# Designing a minibinder for a bacterial nitrite transporter

Nitrite transporter target: MIDHNKYLAGRYLEGGRVWPFVDCYGLVLEVRRDLGLPDWPEWADIRAGDGSMVEVAGKWFPTLTPCEPEEGALIALYQGSEMRHVGVVVRCGASLEAMEITQKQRTICLPLHRLKRRFVRVEYYK

Starting minibinder: NKEERKELEEYVKKGNYGDYTEEDVEIIKKKIKKAKKNGGKRDKKRLKRMERTLLIIELAIKLQQ

Structure prediction before any mutation:
């Protein structure tokens, strides 16, 4: 069981991999670590804005298992053909929600169905 | 070294960062101190990331001024 209050303390840092200083993918890794899931590569040199995240996703996501939403799953968020952001599925009471962090906001949680309002395509991986 | 610091400065200038404060500096300094006391193979790789994080935050604060 993870402590959602921990993640509220997150501070956005592009390329960040040291809690509480994380970017979108750094948050995914921290939640996975707290859930006791297997380690994923850190990809510490990627940035969301320079194309490196898209390149890594194109090579690496095919090695993961596509899934339905489940606690700890990575959420891939696309606009058009490009992945723009990632998040992680967390359990909030009896329901699953998306947890994400951005530069303009600290950590937020929202119902999964709201993702389709902001993104054309949403995929889940484990 | 001086060349690595210069590369990091360019990285920070190009990046998107939130507003950091001296409290954030203290958070990461405490993590570094704790990691140095504990030691270990995984701690060595994490320690390097913590030190990079500290430098980035310090540079970002400096650039805000």
């Amino acid at each position: 069981m993870i402590d959602h209050n921990k993640y509220l303390a997150g501070r956005y840092l592009e390329g960040g991999r040291v809690w509480p200083f994380v970017d979108c993918y750094g948050l995914v890794l921290e939640v996975r670590r707290d859930l006791g899931l297997p380690d994923w590569p850190e990809w510490a040199d990627i940035r969301a804005g320079d194309g490196s995240m898209v390149e890594v996703a194109g090579k690496w996501f095919p090695t993961l298992t596509p899934c339905e939403p489940e606690e700890g799953a990575l959420i891939a968020l696309y606009q058009g053909s490009e992945m723009r952001h990632v998040g992680v599925v967390v359990r909030c009471g009896a329901s699953l929600e998306a947890m994400e962090i951005t530069q303009k906001q600290r950590t937020i949680c929202l119902p999964l169905h709201r993702l389709k309002r902001r993104f054309v395509r949403v995929e889940y991986y484990k | 070294n001086k060349e690595e610091r210069k590369e990091l400065e360019e990285y920070v200038k190009k990046g998107n960062y939130g507003d950091y404060t001296e409290e954030d500096v203290e958070i990461i300094k405490k993590k570094i101190k704790k990691a140095k006391k504990n030691g270990g193979k995984r701690d060595k790789k994490r320690l390097k990331r913590m030190e990079r994080t500290l430098l980035i935050i310090e540079l970002a604060i400096k650039l805000q001024q």

Every structure and binding outcome here is predicted by computation; none is measured.

## Helix 3

Q: What does R49->Q do in the binder's third helix?

A: It is expected to enhance affinity and becomes the running best. Arginine rests against target V18 and forms a salt bridge with target E42; neutral glutamine hydrogen-bonds to E42 instead. Binder Y11 also shifts its hydrogen bonding from target E14 to D45 and R47, so the benefit may not be local.

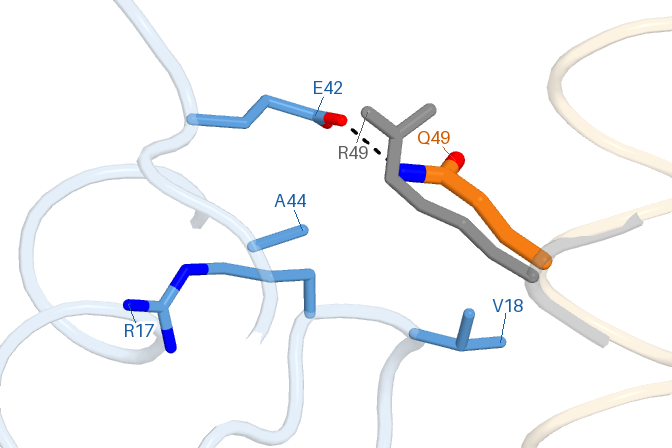
R49->Q near target R17, V18, E42 and A44, with the old side chain gray, the new one orange and target residues blue. Here and below, any dashes link polar atoms that lie close in one sampled model; the text goes by what most predictions agree on, which may be fewer bonds.

Q: How does R46->K, one turn away, fare?

A: It ranks about the same and is set aside. Lysine, also positive, preserves the salt bridge to target E42 and the hydrogen bond to target R17's backbone. Escaping the like charge of target R33 brings no net gain.

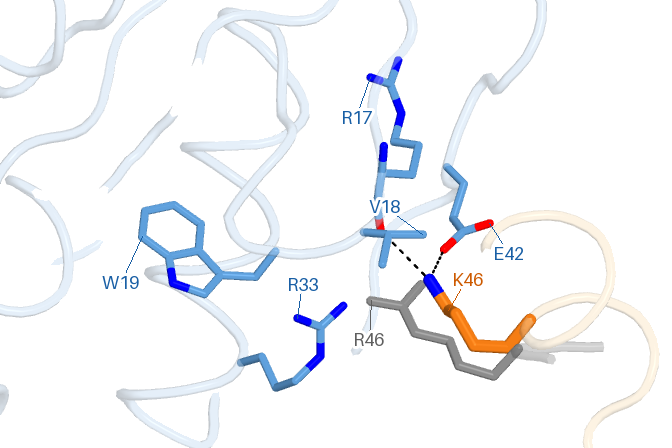
R46->K beside target R17, V18, W19, R33 and E42.

Q: What about L63->Y, near the end of this helix?

A: The design ranks lower. Neither side chain touches the target consistently. Distant binder Y11 loses contacts with target D45 and R47, but no direct cause is evident.

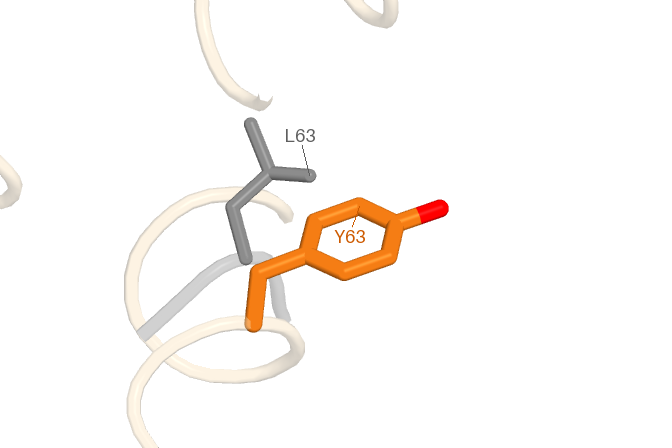
L63->Y, with no target residue close enough to draw.

## Around target F21

Q: What happens with Y20->F/R46->K/T53->I?

A: This is a better predicted binder, and all three substitutions join Q49 in the running best. In the binder's loop, F20 gives up tyrosine's hydrogen bond to target Y12's backbone but touches target R11 as well as L13 and F21. On helix 3, I53 reaches target L13, V18 and F21, where threonine meets only F21. Since R46->K alone changes little, fuller hydrophobic packing is a plausible cause, though positions 20 and 53 cannot be credited separately.

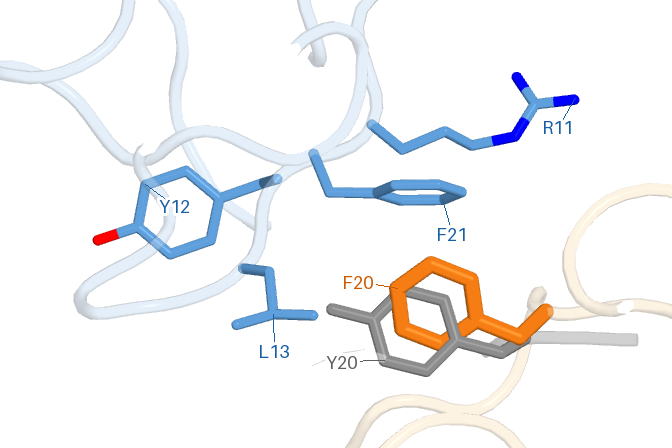
Y20->F among target R11, Y12, L13 and F21.

Q: Where does F20->D/K31->F land?

A: It comes out far behind in the prediction, with no reliable binding arrangement. Aspartate would put a charge against nonpolar target L13 and F21, while phenylalanine on helix 2 cannot replace lysine's hydrogen bond to target W19's backbone. Either could be responsible.

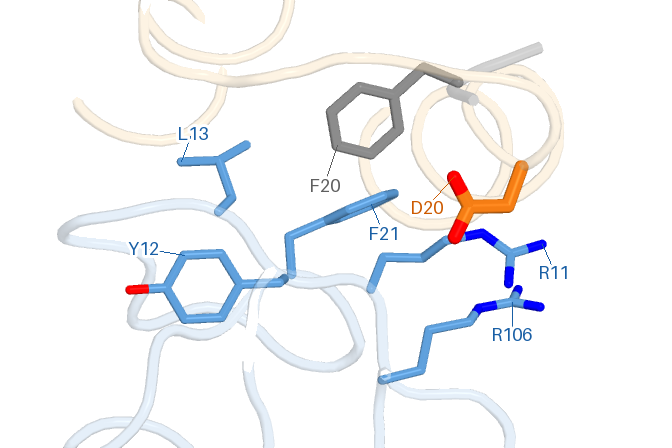
F20->D laid onto the earlier design's pose, near target R11, Y12, L13, F21 and R106.

Q: What is the effect of D24->G/I57->S, on helices 2 and 3?

A: The pair is predicted to weaken binding sharply, leaving the binder's placement uncertain. Both original residues lie against target F21, and D24 forms a salt bridge with target R11. The smaller replacements probably forfeit these contacts, and glycine may also loosen the helix.

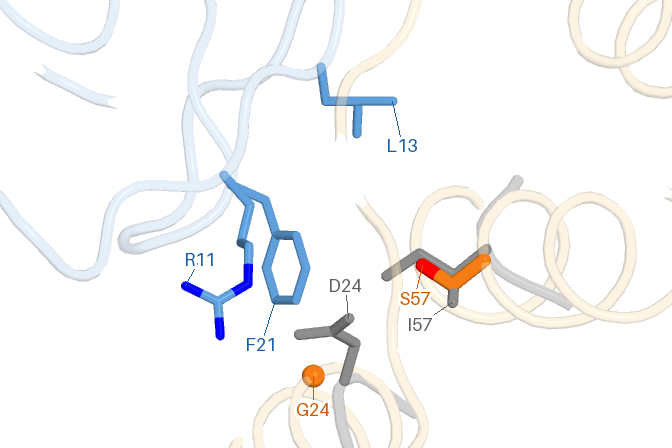
D24->G/I57->S near target R11, L13 and F21.

Q: How does Y11->E/I27->T compare?

A: The prediction is essentially unchanged, so the running best stands. On helix 1, position 11 trades its contacts with target E14 for a salt bridge to target R47. On helix 2, threonine, branched like isoleucine, still sits against target P20 and F21.

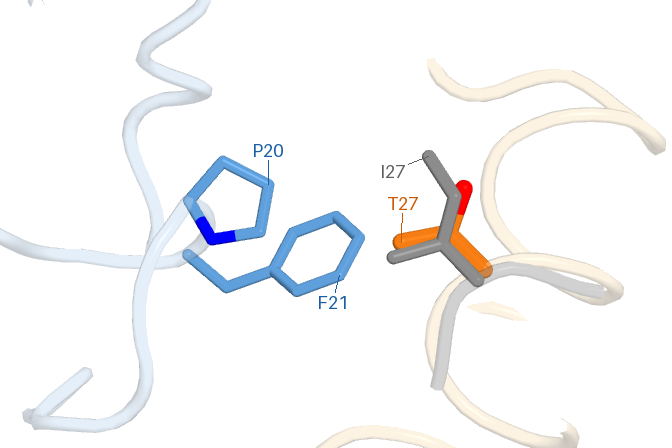
I27->T beside target P20 and F21.

Q: What follows from M50->E/R52->W/I57->M, all on helix 3?

A: The design ranks far lower and yields no trustworthy complex. Replacing R52 removes a positive charge near target R47, but adds bulk. Glutamate brings charge to where M50 meets nonpolar target V18, and methionine may fit target F21 differently from I57. Their effects cannot be separated.

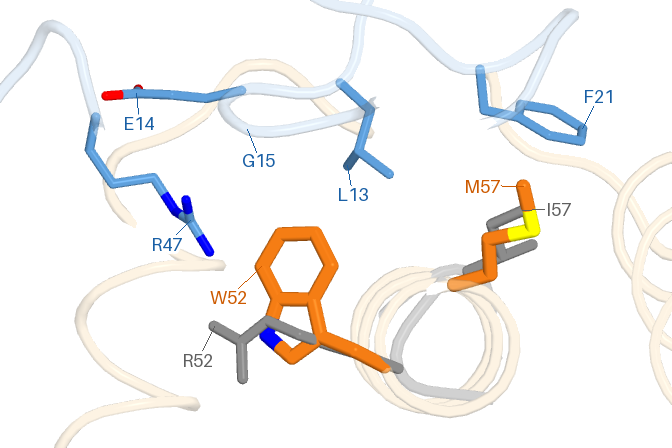
R52->W/I57->M near target L13, E14, G15, F21 and R47.

Q: And Y11->Q/K31->F/I53->E?

A: This is a much poorer predicted binder, whose position on the target is unresolved. Burying glutamate among target L13, V18 and F21 is a likely cost. However, binder Y11's contacts with target E14 and K31's hydrogen bond to target W19 are also at stake.

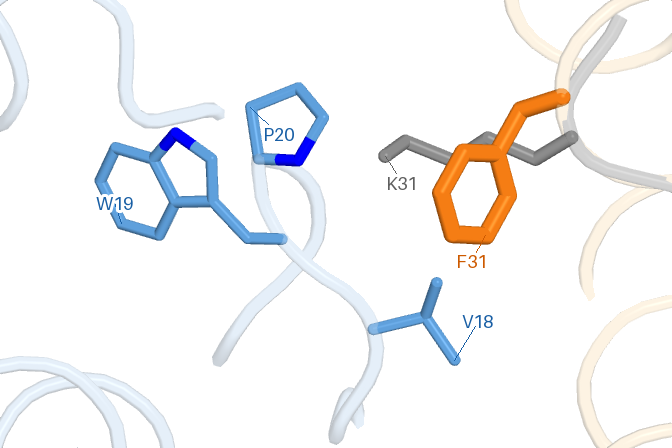
K31->F laid onto the earlier design's pose, beside target V18, W19 and P20.

## Beside target V18 and E42

Q: What does Y11->E/N16->G/Q49->R do?

A: It is expected to reduce affinity. E11 pairs with target R47, and G16 retains the loop's backbone hydrogen bond to target Q103. R49 regains its salt bridge to target E42, but binder K46 loses both E42 and target R17. The neighboring positive side chains may be competing.

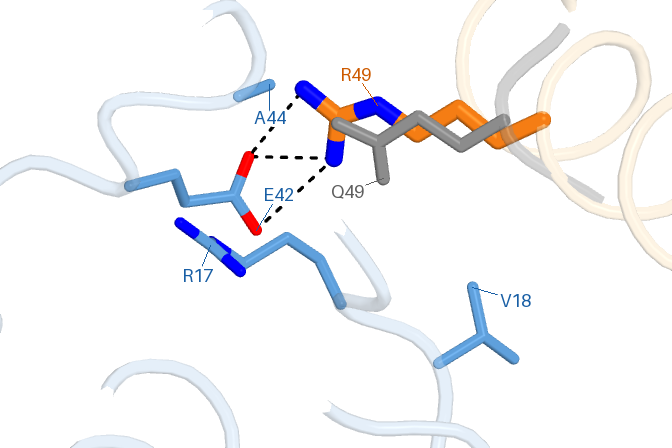
Q49->R near target R17, V18, E42 and A44.

Q: How does M50->L fare by itself?

A: It ranks far lower. Leucine still touches target V18, while binder K46 loses its hydrogen bond to target R17's backbone. A branched side chain may fit less comfortably than flexible methionine, although the contacts hardly explain so large a drop.

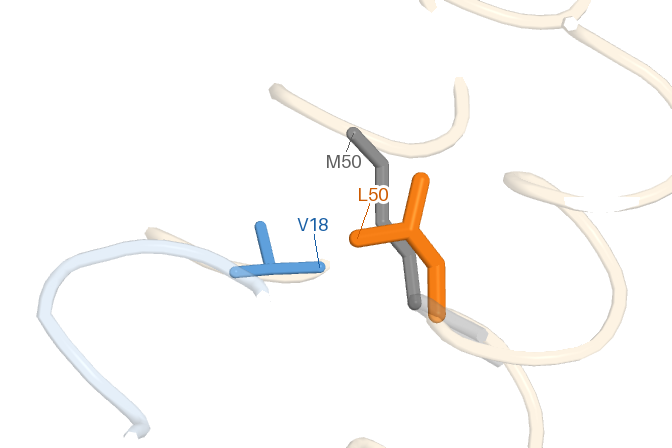
M50->L beside target V18.

Q: What about the combination K46->R/M50->L/R52->N?

A: It comes out behind the running best in the prediction. R46 keeps the salt bridge to target E42 and joins L50 against target V18, but the hydrogen bond to target R17 is again missing. N52 removes the like charge near target R47. The drop is milder than with M50->L alone, suggesting partial compensation.

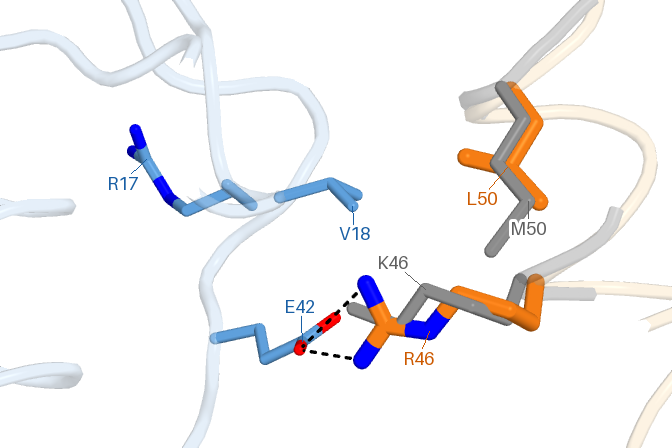
K46->R/M50->L near target R17, V18 and E42.

## The polar contacts and their neighbors

Q: What changes with N16->A in the binder's loop?

A: The design finishes about level and is not kept. A16 rests on target E14 and bonds to it backbone to backbone, while binder Y17 takes over the hydrogen bond to target Q103. Lost packing against target R11 and L13 may offset these gains.

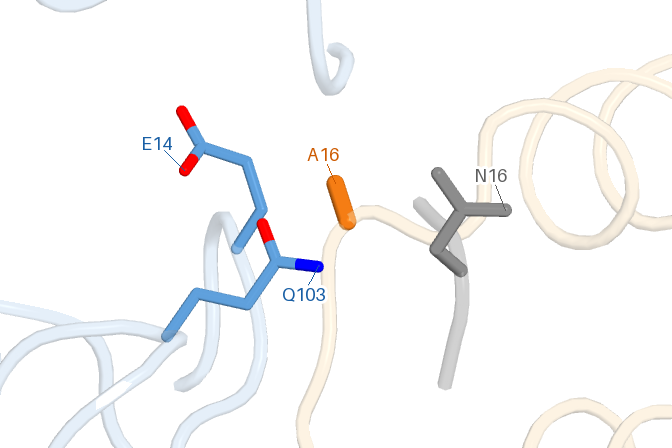
N16->A near target E14 and Q103, with the old binder laid onto the new pose.

Q: How does G15->N/I28->V/I56->M, one substitution per helix, perform?

A: It is a poorer predicted binder, even though N15 adds a backbone hydrogen bond to target Q103. V28 and M56 still meet target F21 and L13, respectively, but binder I27 loses touch with target P20. The hydrophobic fit may be looser, with no single substitution identifiable as the cause.

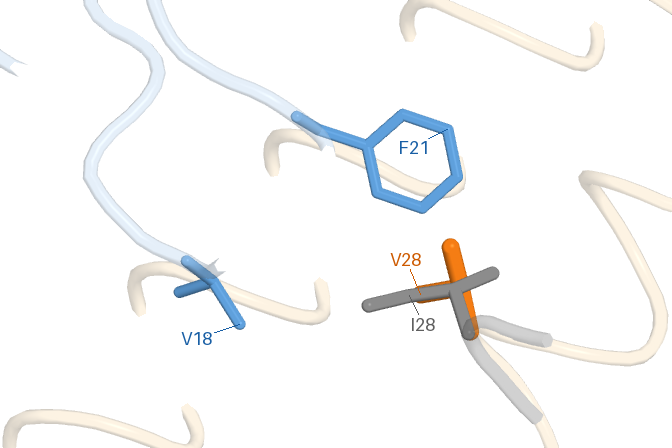
I28->V near target V18 and F21.

Q: What comes of D24->N/Q49->R?

A: The pair is predicted to weaken binding. Asparagine stays against target F21 but turns the salt bridge with target R11 into a hydrogen bond. R49 pairs with target E42 and touches target A44, while binder K46 again loses target R17. Both changes could contribute.

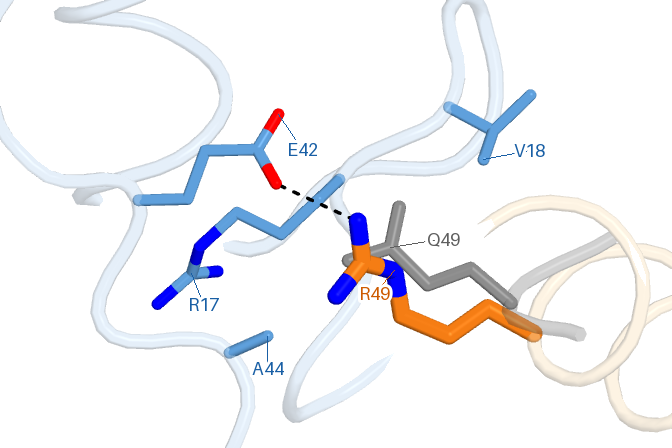
Q49->R among target R17, V18, E42 and A44.

Q: Where does F20->V/D24->E/Q49->Y rank?

A: It ranks far lower, and no dependable model of the complex emerges. Valine offers target L13 and F21 less surface, glutamate lengthens the side chain facing target R11, and tyrosine adds bulk beside target E42. Any of these might spoil the fit.

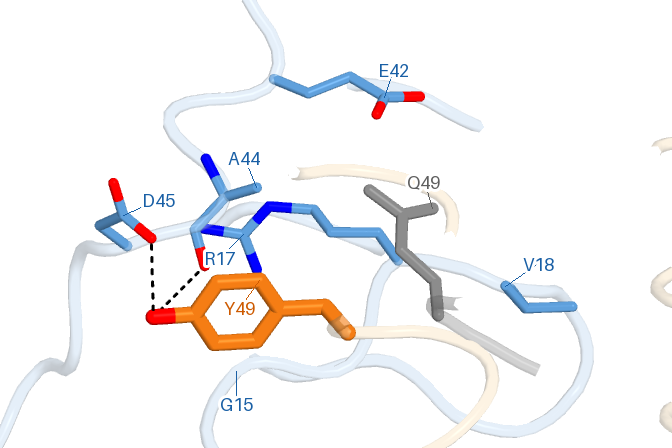
Q49->Y near target G15, R17, V18, E42, A44 and D45.

Q: What does E3->K/G15->Q do on helix 1?

A: It comes out ahead in the prediction and becomes the running best. Glycine only grazes target Q103, whereas Q15 makes a backbone hydrogen bond to it and also bonds to target E14. Binder Y11 moves its hydrogen bond from E14's backbone to its side chain. The lower-ranked N15 design shares the Q103 bond and the Y11 shift, so glutamine's longer reach to E14 may be what helps. Position 3 has no lasting target contact, but a contribution from K3 cannot be excluded.

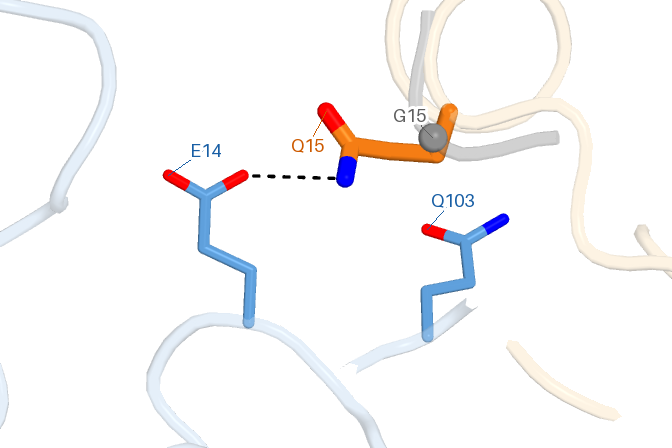
G15->Q beside target E14 and Q103.

## The whole interface

The best design overall carries E3->K/G15->Q/Y20->F/R46->K/R49->Q/T53->I. It ranks far higher than the start and has a confidently predicted interface.

Its sequence: NKKERKELEEYVKKQNYGDFTEEDVEIIKKKIKKAKKNGGKRDKKKLKQMERILLIIELAIKLQQ

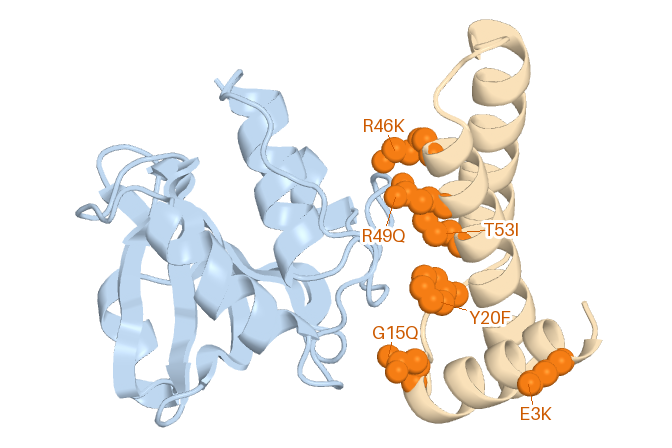
The final complex, with the target pale blue, the binder pale orange and side chains that differ from the start as orange spheres.

The predictions favor a hydrophobic cover over target L13, V18, P20 and F21. The binder supplies it with aromatic F20, flexible M50 and isoleucines at 27, 28, 53, 56 and 57. Position 27 tolerates threonine, at least alongside Y11->E.

Around this patch, they favor well-matched polar partners on the binder: acidic D24 for target R11, K31 for target W19's backbone, and a positive residue at 46 for target E42 and the R17 backbone, with neutral Q49 alongside. Binder Y11 and Q15 hydrogen-bond to target E14. In the loop, binder Y17 covers target Y12, L13 and Q103, and D19 pairs with target R106, though neither is tested by substitution.

The predictions disfavor leucine at 50 and arginine at 49. They also argue against charge at 20, 50 or 53, shrinking 20 or 57, and replacing K31 or D24, although that evidence comes only from combined substitutions.